# Side-chain changes in a minibinder against a YdeI/OmpD-associated protein

The target is a Bacteroidota protein of the bacteriocin-protection, YdeI or OmpD-associated family, and the sequence shown may be one domain of it. Its binding site is largely helical and mixes hydrophobic, polar and charged side chains.

Target: MTKKFQYKTTLIKGTSNGIFAEFPFESAKEFGTRRTVRVKATFDGVTFDMSLLPHGNGTHWLHVKKEIRETIGKEEGDTVSISVQEVKNLPTIELPEHLLWLLENEPDLHDEFNALTWAQKKMWKEFTEEPKSDEAKVERINHFFDFLRKKHSGKTGI

Starting binder: SPIDEEDRRLEGIAAMLMKKLAELFEELRKSSSKKERKRLEYLINQTEKKIYYYAIHYFYAKAMQ

Here is the predicted structure of the unmutated complex.
């Protein structure tokens, strides 16, 4: 999970008539770049996919577009509660075809797998692929599906 | 290709095992005995493992071709 920044700030007008919110952290250091950063930003509890825009000297700002302002009922000079979390591009966890085929035959379990975190998906992929012998692979796959079945059973109210 | 015939055979085996699995699940649904349910659960799990085994071999054989 990536770091989440929570703060309040006042919407201010920039030099180009745009409305902006400061990101009052050392963002180039926090994110390791002076370029645009992809984020999920929440304004007064409403979430938007957007970007932290570089402002020079290692800082970034949020462009609070009219669409956002109208949605949250705020204008220049108003205080907003903001949360920001970087969207990192994690590599896609690619399951081998035999696991995909098996999951496609059990759609409810496929849904349970897709709801797992990236780290959990990676762990289960490696767990099922680690053994050398087919018999050991079968036992690991059986364990993986038992996990998904138990997780699914808990969601259906037992 | 020679792989097409092997594909048909493996799909046929999987279809047979899935039919057997469906029959076992129906028997389990009708069962009220704790001992019979345990026996059926074992047979279901053994059948599932055979399906996993054939899935590995089916797709491994395809990847090696």
């Amino acid at each position: 999970m990536t770091k989440k920044f929570q703060y309040k700030t006042t919407l201010i007008k920039g030099t180009s008539n745009g409305i902006f919110a400061e990101f009052p952290f050392e963002s180039a250091k926090e994110f390791g770049t002076r370029r645009t950063v992809r984020v999920k930003a929440t304004f007064d509890g409403v979430t938007f996919d957007m970007s932290l825009l570089p402002h020079g000297n290692g800082t970034h700002w949020l462009h609070v577009k009219k669409e956002i302002r109208e949605t949250i009922g705020k204008e220049e000079g108003d205080t907003v509660s903001i949360s920001v979390q970087e969207v990192k591009n994690l590599p896609t966890i690619e399951l081998p075809e035999h696991l995909l085929w098996l999951l496609e035959n059990e759609p409810d379990l496929h849904d349970e797998f897709n709801a797992l975190t990236w780290a959990q998906k990676k762990m289960w992929k490696e767990f099922t692929e680690e053994p050398k012998s087919d018999e050991a692979k079968v036992e690991r796959i059986n364990h993986f599906f038992d996990f998904l079945r138990k997780k699914h059973s808990g969601k259906t109210g037992i | 290709s020679p792989i097409d015939e092997e594909d048909r055979r493996l799909e046929g085996i999987a279809a047979m095992l899935m039919k057997k699995l469906a029959e076992l699940f129906e028997e389990l649904r009708k069962s009220s005995s704790k001992k019979e349910r345990k026996r059926l659960e074992y047979l279901i799990n053994q059948t599932e493992k055979k399906i996993y085994y054939y899935a590995i071999h089916y797709f491994y054989a395809k990847a090696m071709q």

The binder meets the site with two helices. It has 65 residues, so every higher residue number below belongs to the target. No experiment stands behind the structures or binding outcomes; all are computed predictions.

## F25→R

Binder F25, in helix 1, makes no lasting contact with the target. Once F25→R is introduced, the predicted interaction strengthens. The arginine forms a salt bridge with target E106, which apparently outweighs the nearby positive charge of R149. This variant becomes the running best.

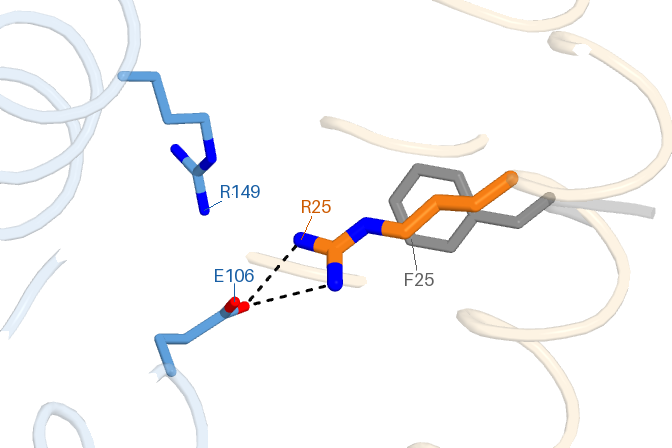
F25→R beside target E106 and R149, with the old side chain gray, the new one orange and target residues blue. Each close-up shows one of several predicted models, with close polar atoms joined by dashes; only those that persist from model to model count as bonds in the text.

## E48→Q

E48, in helix 2, forms a salt bridge with target R149. Here is the call for E48→Q: predicted binding is flat. Glutamine hydrogen-bonds to the same arginine, suggesting that a neutral partner of similar length can serve. The running best keeps E48.

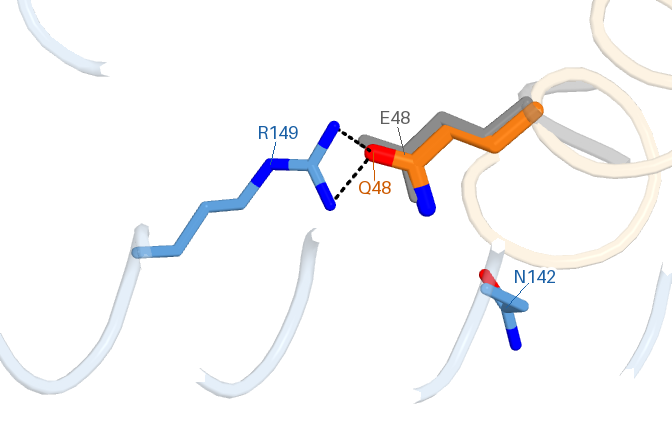
E48→Q with target N142 and R149.

## A55→L

A55, in helix 2, rests against target W101 and L102. According to the prediction, the A55→L variant binds worse than the running best. Leucine touches the same two residues, so its extra bulk probably crowds a space that a methyl group already fills. Alanine stays.

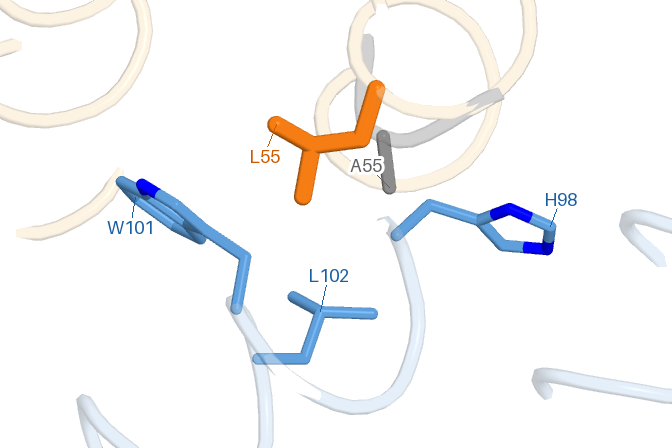
A55→L with target H98, W101 and L102, the old binder laid onto the new pose.

## Y52→I and I56→S

In helix 2, Y52 lies against target L102, V138, I141, N142 and F145 and hydrogen-bonds to R149, while I56 contacts H98, K137 and I141. Where Y52→I and I56→S are made together, predicted affinity falls sharply. The variant cannot be placed reliably on the target, leaving its contacts unknown. Lost hydrophobic surface is a plausible cause, though the two changes cannot be separated. Neither is kept.

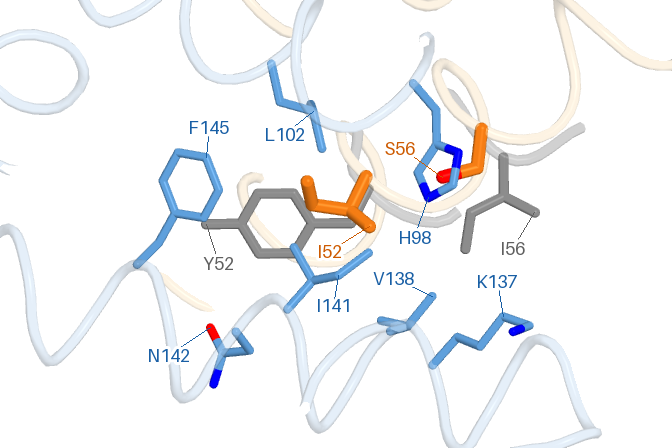
Y52→I and I56→S laid onto the earlier design's pose, with target H98, L102, K137, V138, I141, N142 and F145.

## Y60→K

Y60, near the end of helix 2, has no consistent target partner. Once Y60→K is introduced, the modelled interaction strengthens. Lysine forms a salt bridge with target D134, and binder I56 now touches that aspartate too. The added charge pair probably secures this end of the helix, and K60 joins R25 in the running best.

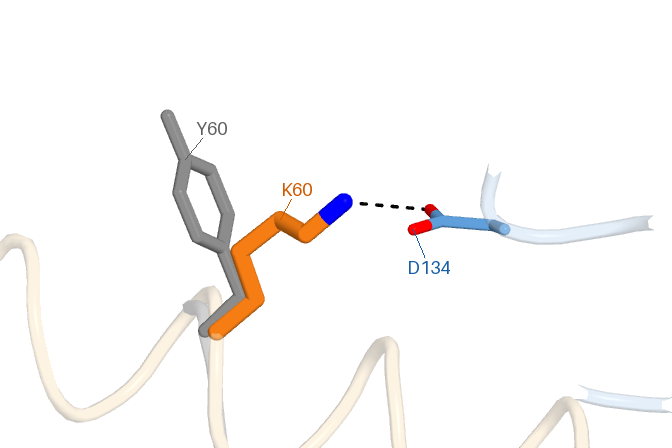
Y60→K with target D134.

## A55→P

In the running best, A55 nestles against target H98, W101 and L102. The call for A55→P is that predicted binding is far down. Proline keeps those neighbors, but binder K49 loses its packing against N142, and I56 loses K137 and I141. Proline lacks a backbone amide hydrogen and likely distorts the helix. The change is dropped.

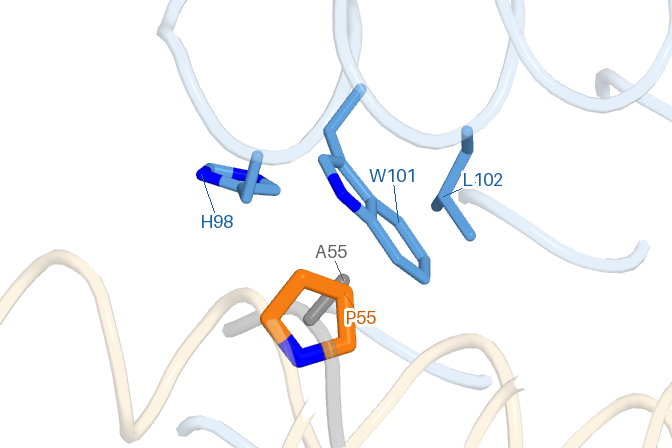
A55→P with target H98, W101 and L102.

## M18→S and K49→N

M18, in helix 1, leans on target W101 and N105. K49, in helix 2, runs along V138 and N142 and forms a salt bridge with E139. According to the prediction, the variant with M18→S and K49→N binds worse than the running best. Serine holds no stable contact, while asparagine touches V138 and hydrogen-bonds to N142 but loses the salt bridge. Either shortening could be responsible, and neither is carried forward.

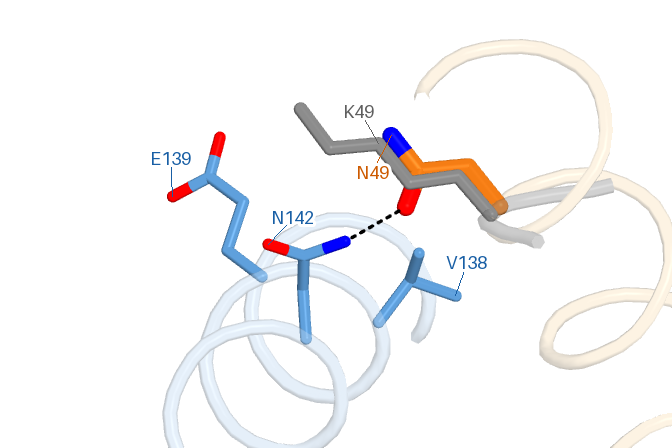
K49→N with target V138, E139 and N142.

## E48→T

Binder E48 still pairs with target R149. Where E48→T is made, computed affinity declines. Threonine only grazes N142 and R149. Since glutamine is tolerated here, reach seems to matter more than charge, although threonine's weaker preference for helices may contribute. E48 remains.

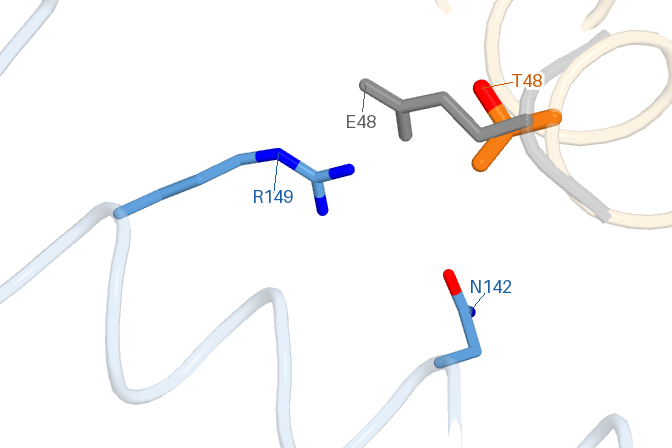
E48→T with target N142 and R149.

## M18→K

Binder M18 spans target W101 and N105. Once M18→K is introduced, the predicted interaction persists essentially unaltered. Lysine hydrogen-bonds to N105, which may offset the lost packing against the tryptophan. The running best retains methionine.

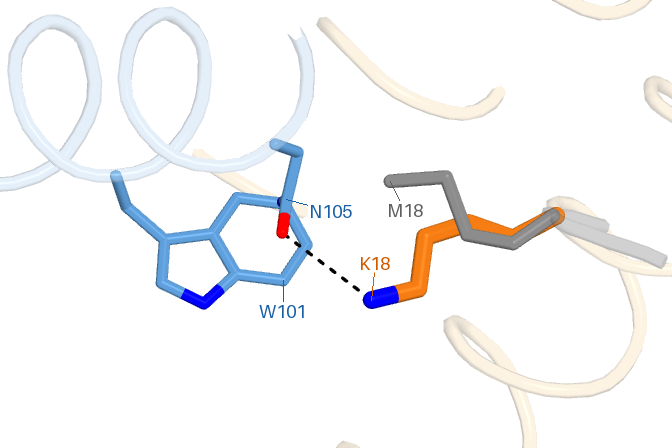
M18→K with target W101 and N105.

## K49→S

Binder K49 contacts target V138 and N142 and pairs with E139. For K49→S, the computed call is that binding is down. Serine hydrogen-bonds to N142, but the packing and salt bridge disappear, as does the hydrogen bond from binder N45 to N142. The new bond seems too little compensation, and K49 stays.

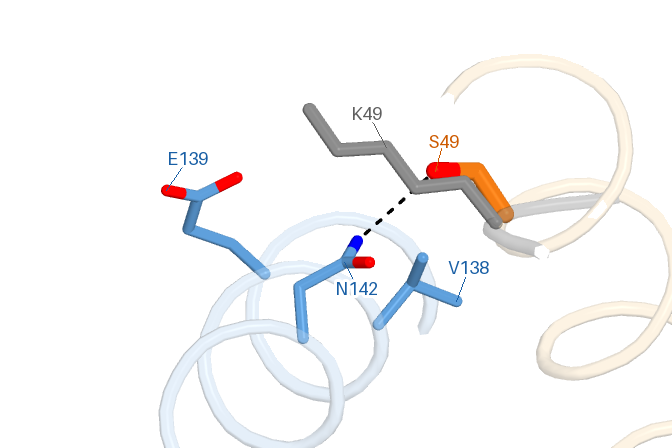
K49→S with target V138, E139 and N142.

## R25→D and K49→Q

Binder R25 and K49 form salt bridges with target E106 and E139, respectively. The variant with R25→D and K49→Q is predicted to bind far worse than the running best. Aspartate finds no regular partner, and glutamine keeps only the packing against V138 and N142. Losing both bridges probably explains the drop, though each change's share is unknown. Both are discarded.

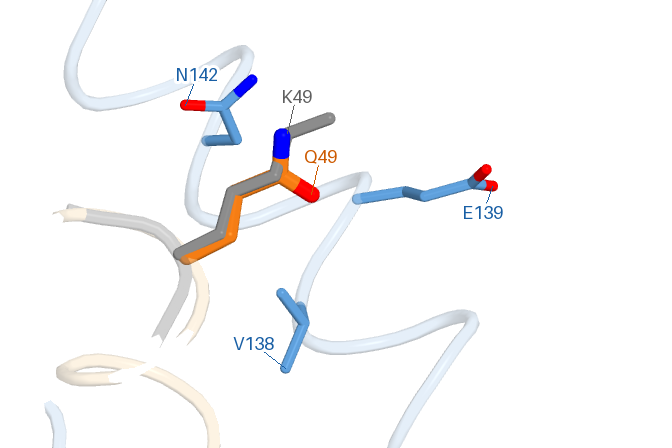
K49→Q with target V138, E139 and N142.

## I51→A and F59→K

In helix 2, I51 brushes target W101 and L102, while F59 sits against E97, H98 and W101. Where I51→A and F59→K are made, expected affinity drops steeply. Alanine just reaches L102 and lysine retains E97 and H98, so both lose W101. Elsewhere, binder M18 gains contact with E106 and I56 loses D134. Uncovering the tryptophan is a likely cause, but neither change is tested alone. The running best stands.

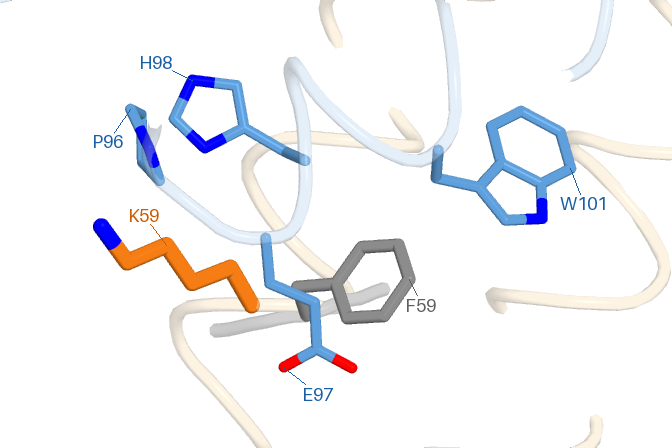
F59→K with target P96, E97, H98 and W101.

## M18→N

Binder M18 again starts against target W101 and N105. Once M18→N is introduced, the modelled interaction weakens. Asparagine, like serine, makes no sustained contact and is probably too short to cross the gap. It is not adopted.

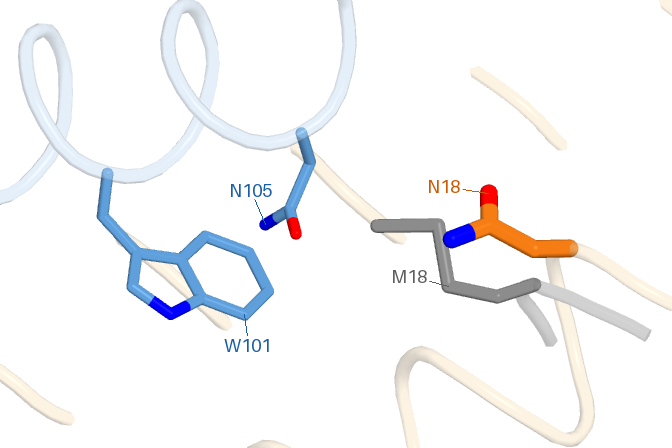
M18→N with target W101 and N105.

## M18→Q

M18→Q replaces the same methionine, the neighbor of target W101 and N105. The call here is that predicted binding is flat. Glutamine lightly touches both residues, while binder I56 loses D134 and K137 at no evident cost. Together with the lysine and asparagine results, this suggests that position 18 chiefly needs length. M18 is retained.

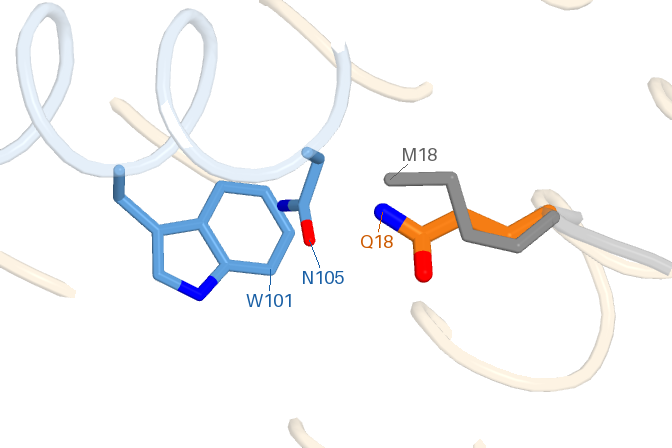
M18→Q with target W101 and N105.

## R25→Y

Binder R25 pairs with target E106 and lies near R149. According to the prediction, the R25→Y variant binds worse than the running best. Tyrosine merely skims R149 and, like the original phenylalanine, offers E106 no positive charge. This supports the salt bridge as the source of arginine's advantage, and R25 stays.

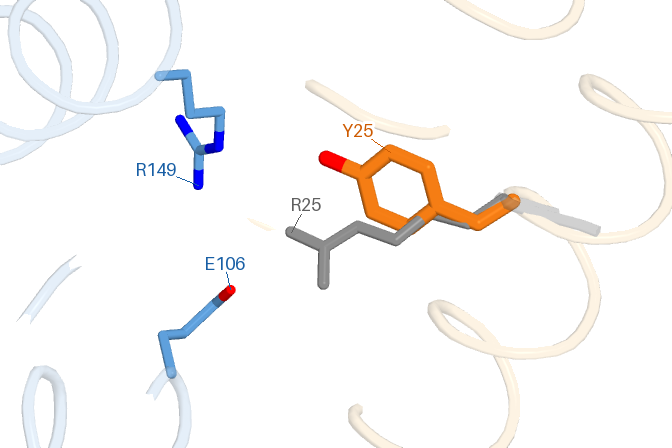
R25→Y with target E106 and R149.

## R37→N

R37, in helix 2, does not consistently touch the target. Where R37→N is made, predicted affinity is preserved. Asparagine is equally unengaged, so the position appears to lie outside the working interface. The running best is unchanged.

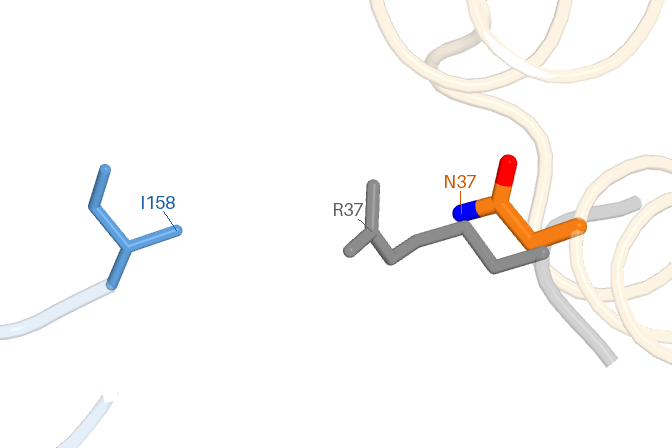
R37→N with target I158.

## A14→L and H57→Q

A14, in helix 1, touches target W101. H57, in helix 2, hydrogen-bonds to D134 in the starting design but has no lasting contact in the running best. Once A14→L and H57→Q are introduced, the predicted interaction strengthens. Leucine rests on W101 and glutamine hydrogen-bonds to D134, while binder I56 loses I141. Fuller coverage of the tryptophan, the hydrogen bond or both may account for the gain. Both changes are carried forward.

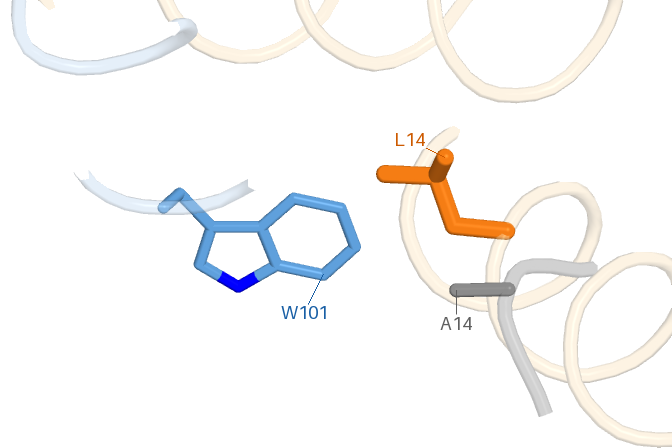
A14→L with target W101.

## The design with A14→L, F25→R, H57→Q and Y60→K

The overall best carries these four changes. It is predicted to bind far better than the starting design, and its interface is modelled with confidence.

Final binder: SPIDEEDRRLEGILAMLMKKLAELREELRKSSSKKERKRLEYLINQTEKKIYYYAIQYFKAKAMQ

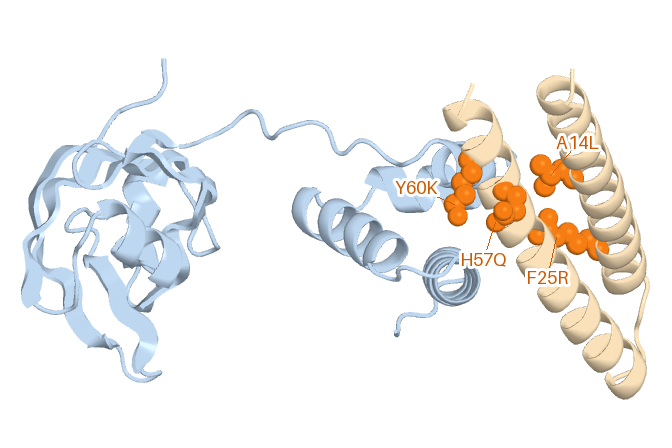
The final complex, with the target pale blue, the binder pale orange and the side chains that differ from the start as orange spheres.

## What this target wants from a binder

The predictions favor a hydrophobic center on an undistorted helix 2. Y52 spreads across the target patch around L102, V138 and F145, I56 sits beside H98, and F59 joins L14 from helix 1 against W101. Support for these four residues comes only from paired changes. Position 55 is best left as a small, helix-friendly alanine.

Around that center, the predictions favor long side chains that complement the target's charges: R25 for E106, K49 for E139 and K60 for D134, with Q57 a possible additional partner for D134. Position 48 accepts glutamate or glutamine opposite R149, and position 18 accepts methionine, lysine or glutamine near N105.

They disfavor leucine or proline at position 55, short side chains at 18, 48 and 49, and aromatic rings at 25. The paired changes with the largest predicted costs are those that shrink Y52 and I56, withdraw I51 and F59 from target W101, or remove the salt bridges of R25 and K49.